# Rho-binding antiterminator and an antibody Fv: substitutions at the interface

Target, Rho-binding antiterminator from Christiangramia: MNVQQLFDTLFSLFRNGKKIHIFYVEKRLRFGKYHVLHLDDCELLPDESGRVEIGRGNDVDTILTQANQEYENVKLCQECCESDKPKLKA
Starting design, an antibody Fv whose heavy and light chains are each numbered sequentially: VH: DVQLVESGGGLVQPGGSRKLSCAASGFTSSRGSSHWVRQAPEMGLEWVAYITLRQGKIYYGDTVKGRFTISRDNPKNTLFLQMTSLRSEDTAMYYCARTEYPEDDPDILRDYWGQGTSVTVSS VL: NIMLTQSPSSLAVSAGERVTMSCKSTQSLSSPYFPNIKLAWYQQKPGQSPKLLIYWVSNRASGVPDRFTGSGSGTDFTLTINSVQPEDLAVYYCHQSNYGHTFGGGTKLEIK

Predicted starting complex, target first:
Amino acid sequence: MNVQQLFDTLFSLFRNGKKIHIFYVEKRLRFGKYHVLHLDDCELLPDESGRVEIGRGNDVDTILTQANQEYENVKLCQECCESDKPKLKA
Amino acid sequence: DVQLVESGGGLVQPGGSRKLSCAASGFTSSRGSSHWVRQAPEMGLEWVAYITLRQGKIYYGDTVKGRFTISRDNPKNTLFLQMTSLRSEDTAMYYCARTEYPEDDPDILRDYWGQGTSVTVSS
Amino acid sequence: NIMLTQSPSSLAVSAGERVTMSCKSTQSLSSPYFPNIKLAWYQQKPGQSPKLLIYWVSNRASGVPDRFTGSGSGTDFTLTINSVQPEDLAVYYCHQSNYGHTFGGGTKLEIK
């Protein structure tokens, strides 16, 4: 583990009491309609060539807003992002 | 070509333990999850647990949390369910299931089920 | 916790008839953040394992005949069989995985 890797790990553990995630946007357009935003530990995360890092943080809404500034229509991945959102009610 | 085969069921006393196995073969995707789903006699389906294929994240249903443990042996391509503190309510057919997303089209979902193995908890 | 209520609990129809069955959730499965409602339909024939018919409300699984269609949004979902065949004798379950994992109680379809 190099010094930068150690530093990044320590920052992710202690920042704001919440874990910091790296967020990626899928380059491909699903169903011709939207791009998908993933966390760095997502089961469905595309290979490096199929994704773009869009930001780092602990606030999915802020990152989603940033992603929608760069891409026309971005949705959250249901496999990895469900736990980072408030429970929705009808 | 693809196959899931459960084993390890049988009769067990209340409070006992049992370990179920699910042998998988013929699968090529690394994205998705493996599941245990059960069905009590003349009842509906109940989701028990799953583990994600690539990341290995584990989730349990509320009725089994703390008593059941899902695990796997990747070299042997085998999924396990270790059951402890068994109750009469755990009597069911236990199915192994696998959900996959093809590498070339993540909008397609493929779902596979084994034949099930029966567990009876009775004194 | 989310519950799924299926109706009717059973029905009997003649071959060739159109069948509609309902699945209702206690909370909306729709979200402005997620692209798909993870609502599925499974078929379980007597003595067999469940088989996926429909995923994400309306997508037919591979090899599923065109007579099976799914629809719905929010809390109300429907499985339709446009022209029932004798081999469609089964129990049909809905399942959601938007918030945990929940199966409905099932709808038993019999052919007269």
């Amino acid at each position: 583990m190099n010094v930068q890797q150690l530093f990044d790990t320590l920052f992710s553990l202690f920042r704001n009491g919440k874990k910091i995630h790296i967020f990626y946007v899928e380059k491909r357009l699903r169903f011709g309609k939207y791009h998908v935003l993933h966390l760095d530990d997502c089961e469905l995360l595309p290979d490096e060539s199929g994704r773009v890092e869009i930001g780092r943080g602990n606030d999915v809404d802020t990152i989603l807003t940033q992603a929608n500034q760069e891409y026309e229509n971005v949705k959250l991945c249901q496999e990895c992002c469900e736990s980072d959102k408030p429970k929705l009610k009808a | 070509d693809v196959q899931l085969v459960e084993s390890g069921g049988g009769l067990v006393q209340p409070g006992g333990s049992r370990k179920l196995s699910c042998a998988a073969s013929g699968f090529t995707s690394s994205r998705g999850s493996s599941h245990w789903v059960r069905q009590a006699p003349e009842m509906g389906l109940e989701w028990v647990a799953y583990i994600t294929l690539r990341q290995g994240k584990i989730y349990y249903g509320d009725t089994v949390k703390g008593r059941f443990t899902i695990s796997r042996d990747n070299p042997k391509n085998t999924l396990f369910l270790q059951m402890t503190s068994l109750r009469s309510e755990d009597t069911a057919m236990y199915y192994c299931a696998r959900t996959e997303y093809p590498e070339d089209d993540p909008d397609i979902l493929r779902d596979y089920w084994g034949q099930g193995t029966s567990v009876t908890v009775s004194s | 916790n989310i519950m799924l209520t299926q109706s009717p609990s059973s029905l009997a129809v003649s071959a060739g008839e159109r069948v509609t069955m309902s699945c209702k959730s206690t909370q909306s499965l729709s979200s402005p953040y997620f692209p798909n409602i993870k609502l599925a339909w499974y078929q379980q024939k007597p003595g067999q394992s469940p088989k996926l018919l429909i995923y994400w409300v309306s997508n037919r699984a591979s090899g599923v005949p065109d007579r099976f269609t799914g629809s719905g949004s929010g809390t109300d979902f429907t499985l339709t069989i446009n022209s029932v065949q004798p081999e469609d004798l089964a129990v049909y379950y809905c399942h959601q995985s938007n918030y945990g994992h929940t199966f409905g109680g099932g709808t038993k379809l019999e052919i007269k």

Every structure and every outcome here is computed, with binding effects predicted by scoring interfaces that a model generated; nothing was measured.

1. Does pairing heavy L53Y with heavy Q55N strengthen the predicted hold on the target? Both residues sit in CDR-H2. L53 gives a backbone H-bond to the target's E43; Q55 gives another and lies against the target's D41 and E43. No, predicted binding gets weaker, and the starting design remains the baseline. The model does not settle on a placement for the variant, so its contacts can't explain the loss. The shorter asparagine may cover D41 and E43 less well, but the two substitutions aren't separated.

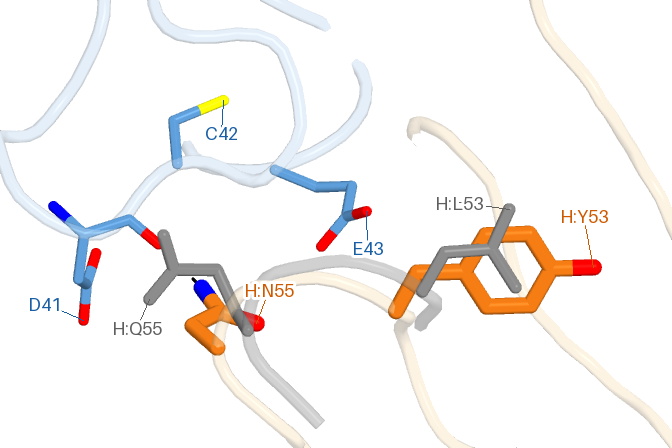
Heavy Q55N and L53Y beside the target's D41, C42 and E43, with old side chains gray, new ones orange and target residues blue. Here and below, any dashes link polar atoms that lie close in one sampled model; the text follows the consensus of the predictions, so the two can differ.

2. Would a variant with heavy D107W and light F34Q be predicted to outcompete the baseline? D107, in CDR-H3, forms a salt bridge with the target's R30 and also contacts F31. F34, in CDR-L1, nestles among the target's L76, C77, Q78, C81, E82 and K85. No, the prediction is that it would lose, and the baseline stands. The binding mode is unresolved. One likely reason is that tryptophan cannot pair with R30 by charge, while glutamine gives up an aromatic ring in a largely greasy pocket.

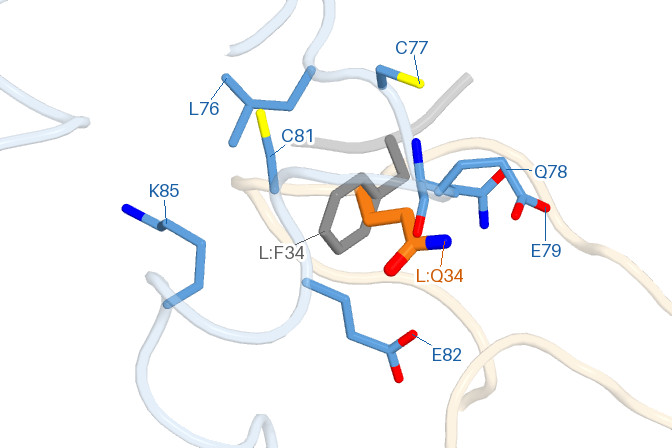
Light F34Q, laid onto the earlier design's pose, with the target's L76, C77, Q78, E79, C81, E82 and K85.

3. Imagine a version of this binder that differs from the baseline only by heavy G32R and light G100L. How would its predicted affinity compare? G32, in CDR-H1, offers a backbone H-bond to the target's E43; G100, in CDR-L3, just grazes E82. Lower predicted affinity than the baseline, which is kept. The model gives no reliable placement, so the cause is open. Both substitutions put bulk where there was none, and crowding is a reasonable guess.

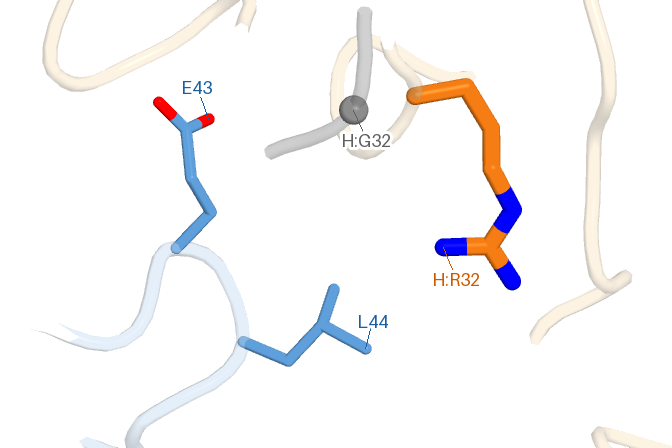
Heavy G32R beside the target's E43 and L44.

4. Is it correct to say that the variant with heavy R31E and light N98T is predicted to outperform the baseline? R31, in CDR-H1, forms a salt bridge with the target's D47, lies against L44, and its side chain H-bonds to the backbone of L44 and L45. N98, in CDR-L3, has only slight contact with Q78 and E82. Incorrect; it is predicted to underperform, and the baseline is unchanged. Again no dependable pose emerges. Glutamate would set a negative charge near D47, which probably repels where arginine attracted, though N98T came along too.

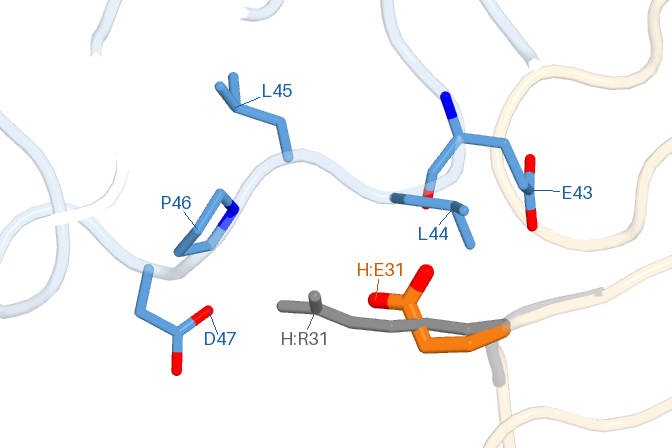
Heavy R31E, laid onto the earlier design's pose, with the target's E43, L44, L45, P46 and D47.

5. Does combining heavy G32S with light G100A strengthen the predicted hold on the target? These are the same two glycines, one with its backbone H-bond to E43 and the other close to E82, now given much smaller side chains than arginine and leucine. No, predicted binding gets weaker, and the baseline stays. The pose is too uncertain to show why. Perhaps even a small side chain is unwelcome at one of these positions, but the pair doesn't reveal which.

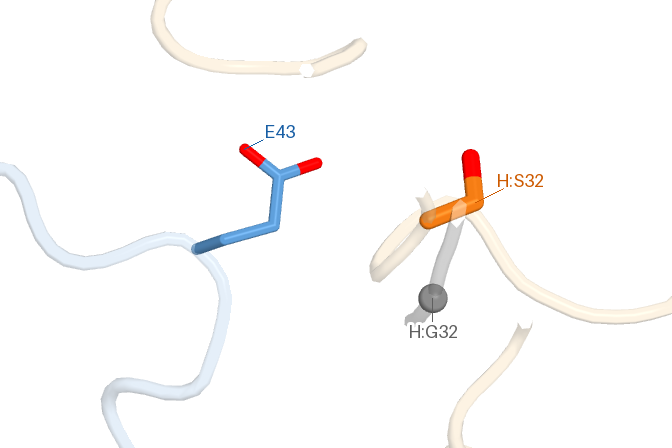
Heavy G32S beside the target's E43.

6. Would a variant with light Y33R and light K38D be predicted to outcompete the baseline? Both positions are in CDR-L1. Y33 rests on the target's L64, L76 and L88 and shares a backbone-to-backbone H-bond with L76. K38 contacts Q78 and forms a salt bridge with E79. Yes, plausibly it would, by prediction, so R33 and D38 join the baseline. R33 keeps the H-bond and its contacts with L64 and L76, and gains a salt bridge with the target's D61; D38 has little contact left. The new charge pair probably helps, but neither substitution is isolated.

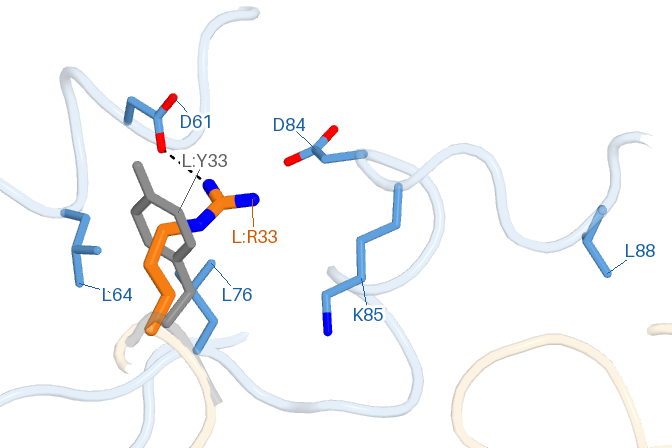
Light Y33R with the target's D61, L64, L76, D84, K85 and L88.

7. Imagine a version that differs from the baseline only by heavy R31S. How would its predicted affinity compare? In this baseline R31 lies against the target's L44 and P46 and forms a salt bridge with D47. Comparable predicted affinity, roughly unchanged, so R31 stays. S31 gives up the charge pair, but its side chain H-bonds to the backbone of E43 and touches that residue. The small polar group may make up for what the arginine supplied.

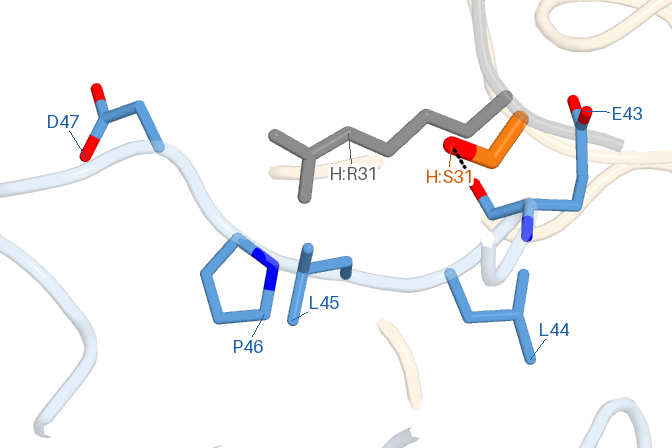
Heavy R31S with the target's E43, L44, L45, P46 and D47.

8. Is it correct to say that the variant with light R33Y and light N98T is predicted to outperform the baseline? R33 holds the salt bridge with D61, contacts with L64 and L76, and the backbone H-bond to L76. N98 lightly meets Q78, E82 and K85. Incorrect; predicted performance is on par, and the baseline keeps R33 and N98. Y33 retains everything but the salt bridge, T98 sits against K85, and heavy D107 gains a salt bridge with the target's R28. That new charge pair may offset the lost one.

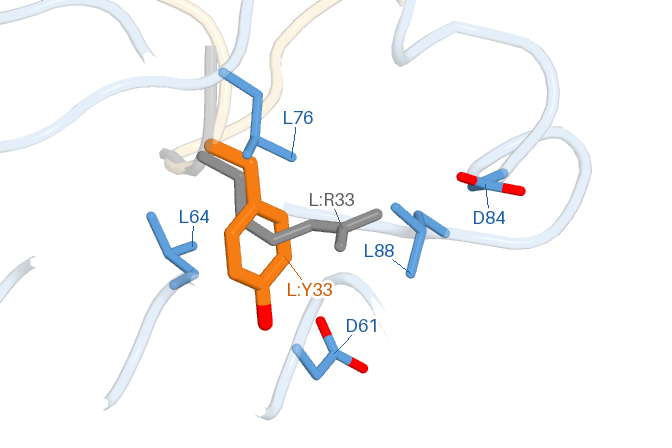
Light R33Y with the target's D61, L64, L76, D84 and L88.

9. Does joining heavy K57R to light P32Y strengthen the predicted hold on the target? K57, in CDR-H2, pairs with the target's D41 by charge and by a side-chain H-bond to its backbone. P32, in CDR-L1, makes a backbone H-bond to K75. No, predicted binding stays roughly where it was, and neither substitution is kept. R57 leaves D41 for a slight contact with K87, and Y32 has no lasting contact. Elsewhere, heavy R54, Q55 and E103 gain side-chain H-bonds to the backbone of C42, D41 and D47, while heavy G32 loses its H-bond to E43 and light F34 and Y99 lose contact with K85. Gains and losses seem to balance.

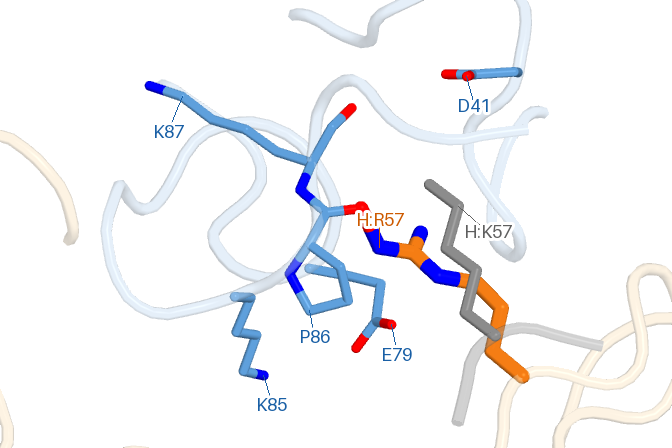
Heavy K57R with the target's D41, E79, K85, P86 and K87.

10. Would a variant with light N36R be predicted to outcompete the baseline? N36, in CDR-L1, makes a backbone H-bond to the target's Q78. Plausibly not; the prediction has them evenly matched, and N36 stays. R36 keeps that H-bond and adds side-chain contact with Q78, but it also brings a positive charge near the target's R30. The extra contact and the repulsion may cancel.

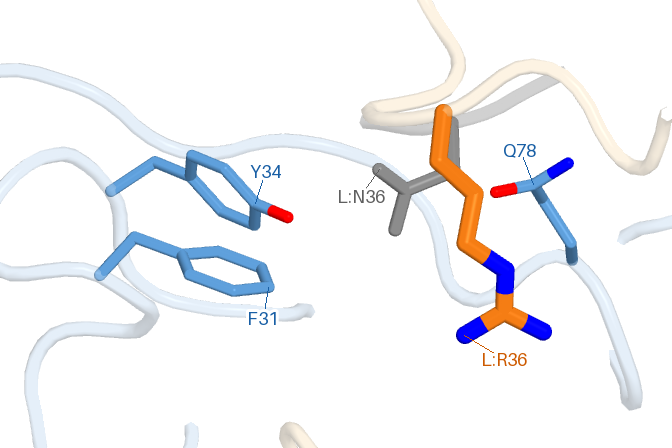
Light N36R with the target's F31, Y34 and Q78.

11. Imagine a version that differs from the baseline only by heavy E103R and light P32Y. How would its predicted affinity compare? E103, in CDR-H3, sits near the target's D47, negative beside negative; P32 again offers its backbone H-bond to K75. Higher predicted affinity than the baseline, so R103 and Y32 are carried forward. R103 makes no lasting contact here and Y32 only brushes P86. Elsewhere, heavy D107 gains a salt bridge with R28, light I2 meets L88, and the light Q27 side chain H-bonds to the backbone of K89. Relief of the repulsion at D47 is a likely contributor, though the pair came together.

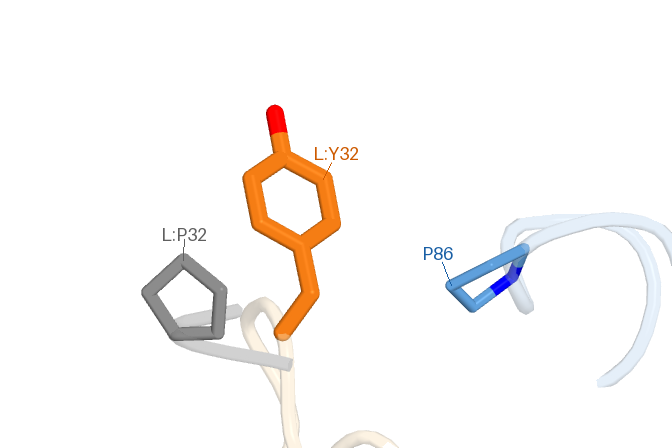
Light P32Y beside the target's P86.

12. Is it correct to say that the variant with heavy K57R alone is predicted to outperform the baseline? K57 forms a salt bridge with the target's D41. Incorrect; it is predicted to underperform, and K57 stays. R57 keeps the salt bridge, so lost charge is not the explanation. Instead the whole pose shifts: light I2 and Q27 lose their contacts with L88, and Q27 its H-bond to K89, while heavy Y59 reaches P86 and light F34 reaches E82. The larger arginine head group may not fit the same arrangement.

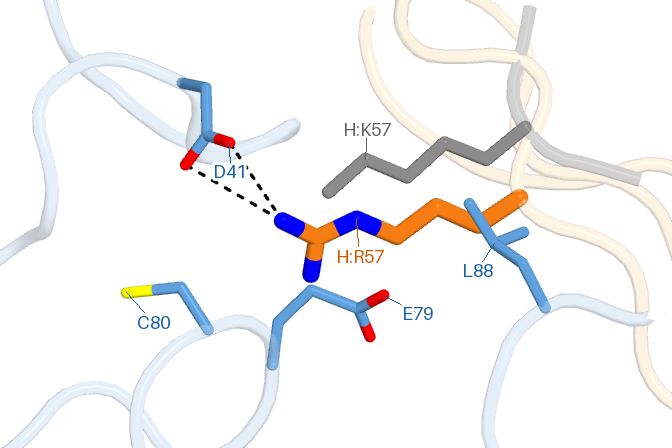
Heavy K57R with the target's D41, E79, C80 and L88.

13. Does pairing light S30N with light Y99W strengthen the predicted hold on the target? S30, in CDR-L1, has no lasting contact. Y99, in CDR-L3, lies against the target's K85, P86 and L88, and its side chain H-bonds to the backbone of P86. No, predicted binding gets weaker, and both old residues remain. N30 is as idle as S30. W99 keeps the surrounding contacts and adds K87, but the H-bond is gone; light Q27 also loses its hold on K89, and F34 its contact with D84. The loss of tyrosine's hydroxyl is a likely factor.

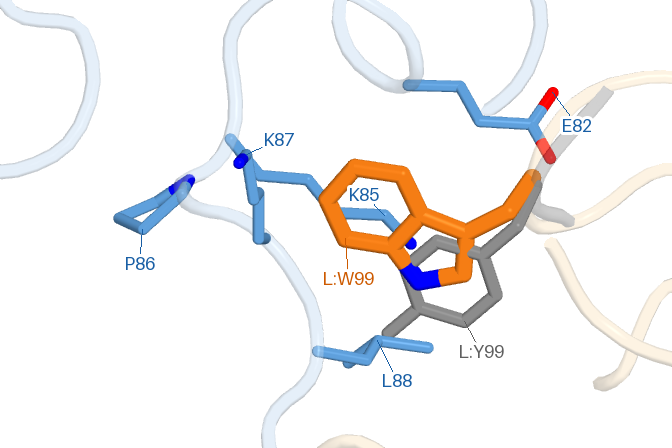
Light Y99W, with the old binder laid onto the new pose, and the target's E82, K85, P86, K87 and L88.

14. Would a variant with heavy Q55N and light D38F be predicted to outcompete the baseline? Q55 lies along the target's D41, C42 and E43 and makes a backbone H-bond to E43; D38 H-bonds to Q78. No, the prediction is that it would lose, and the baseline stands. N55 keeps the backbone H-bond and gains a side-chain one to the backbone of D41, but loses the broader contact. F38 rests on Q78 without an H-bond, and light Y99 loses its H-bond to P86. Asparagine's shorter reach may matter, but D38F could be equally responsible.

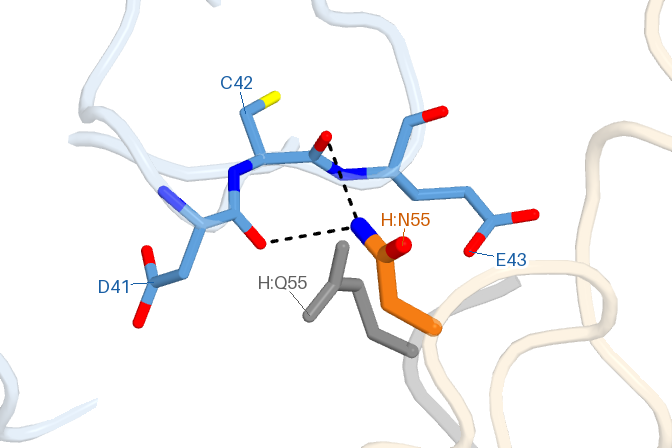
Heavy Q55N with the target's D41, C42 and E43.

15. Imagine a version that differs from the baseline only by heavy D107E and light F34L. How would its predicted affinity compare? D107 forms a salt bridge with the target's R28 and contacts R30 and F31; F34 fills the pocket of L76, C77, Q78, C81, D84 and K85. Lower predicted affinity than the baseline, which is kept. E107 holds all its contacts and adds a side-chain H-bond to the backbone of F31. L34 keeps only L76, Q78 and K85, and light Q27 and Y99 lose their H-bonds to K89 and P86. The smaller, non-aromatic leucine is the likelier weak point, though not proven so.

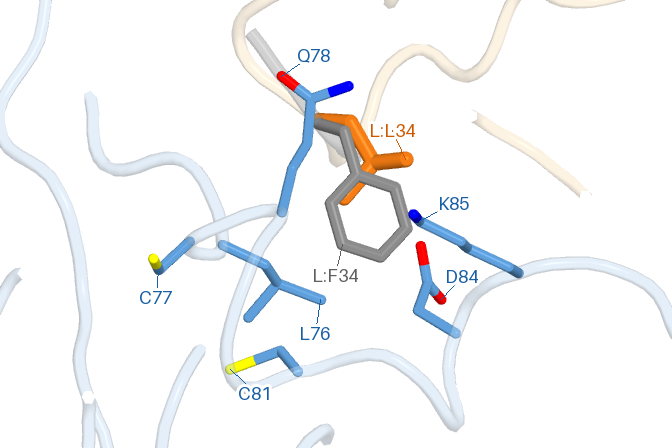
Light F34L with the target's L76, C77, Q78, C81, D84 and K85.

16. Is it correct to say that the variant with heavy L53V and light R33V is predicted to outperform the baseline? L53 gives its backbone H-bond to E43; R33 has the salt bridge with D61, the contacts with L64 and L76, and the backbone H-bond to L76. Incorrect; it is predicted to underperform by a wide margin, and the baseline is unchanged. No trustworthy pose is available to explain it. Valine cannot pair with D61, but R33Y lost that pair without a predicted penalty, so charge alone is not a sufficient account.

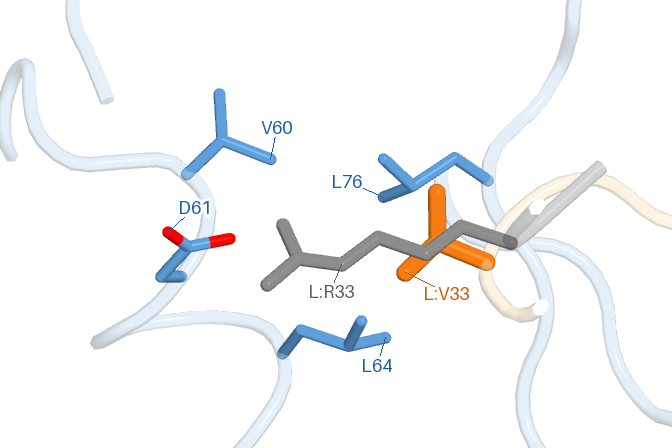
Light R33V with the target's V60, D61, L64 and L76.

17. Does heavy L53Y, this time alone, strengthen the predicted hold on the target? L53 contributes its backbone H-bond to E43. Yes, it strengthens predicted binding, and by a wide margin, so Y53 joins the baseline. Y53 itself only skims E43. The visible gains lie nearby: K57 now forms a salt bridge with the target's E79 and H-bonds to its backbone, and the Q55 side chain H-bonds to the backbone of D41, while T52 loses an H-bond to E43. Tyrosine may favor this loop arrangement, but its own contacts do not explain so large a change.

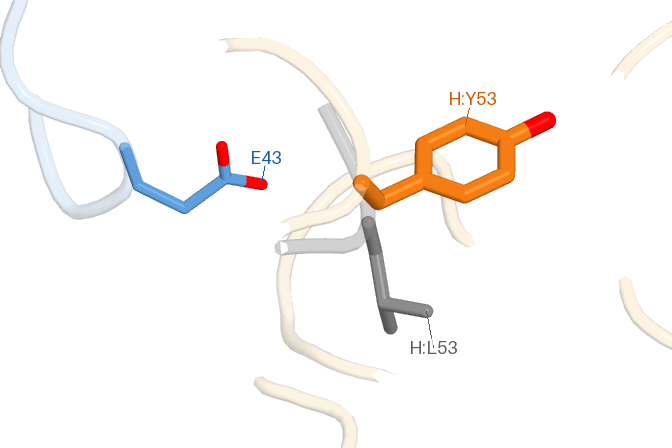
Heavy L53Y beside the target's E43.

18. Would a variant with heavy G32R and light P35D be predicted to outcompete the baseline? G32 makes its backbone H-bond to E43; P35, in CDR-L1, lies against the target's Y34 and K75. No, the prediction is that it would lose heavily, and the baseline stands. The model finds no convincing pose, so the contacts are silent on the cause. Arginine's bulk in place of glycine is one plausible problem, but P35D is not ruled out.

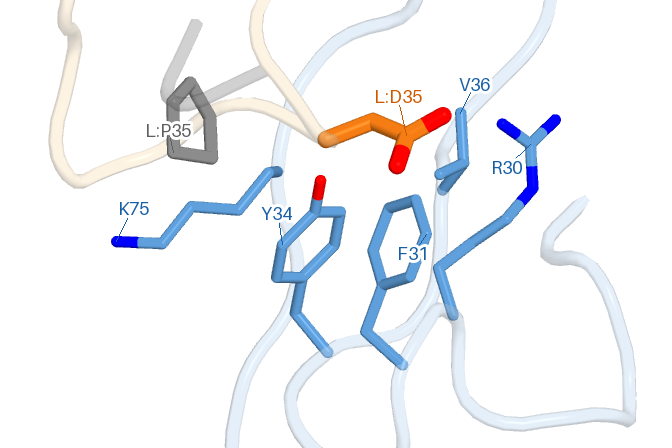
Light P35D, laid onto the earlier design's pose, with the target's R30, F31, Y34, V36 and K75.

The overall best is therefore the baseline carrying heavy L53Y and E103R with light P32Y, Y33R and K38D. It is predicted to bind far better than the starting design, with moderate confidence in its modelled interface. In that model, R103 forms a salt bridge with the target's D47.

Best design, heavy and light chains: VH: DVQLVESGGGLVQPGGSRKLSCAASGFTSSRGSSHWVRQAPEMGLEWVAYITYRQGKIYYGDTVKGRFTISRDNPKNTLFLQMTSLRSEDTAMYYCARTEYPRDDPDILRDYWGQGTSVTVSS VL: NIMLTQSPSSLAVSAGERVTMSCKSTQSLSSYRFPNIDLAWYQQKPGQSPKLLIYWVSNRASGVPDRFTGSGSGTDFTLTINSVQPEDLAVYYCHQSNYGHTFGGGTKLEIK

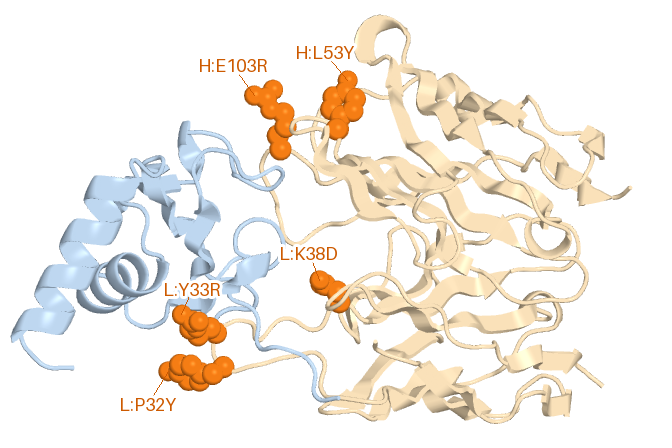
The whole final complex, with the target pale blue, the binder pale orange, and the side chains that differ from the start as orange spheres.

What does this target want from a binder? Along its D41 to D47 stretch, the predictions favor a closely fitted heavy chain. G32 is best left as glycine: every variant that replaced it lost, though always with a partner substitution. Q55 likewise looks better than asparagine, with the same doubt. Position 53 favors tyrosine, tested alone in the later baseline, although the same change lost alongside Q55N at the start. Position 57 favors lysine: arginine lost on its own and only drew level beside P32Y. Position 31 tolerates serine, while glutamate near the acidic D47 looks risky. Arginine at 103 suits that same acidic neighbor better than glutamate seems to.

Against the target's basic R28 and R30, an acid at heavy 107 makes sensible charge pairs. On the light chain, the predictions favor a large aromatic at 34, where glutamine and leucine both appeared in losing pairs, and tyrosine at 99, which combines ring contact with an H-bond. Position 33 accepts arginine or tyrosine, while valine appeared in a heavy loss. The things to avoid are like charges facing each other, added bulk at G32, and trimmed or polar side chains in the pocket around L76 and C81.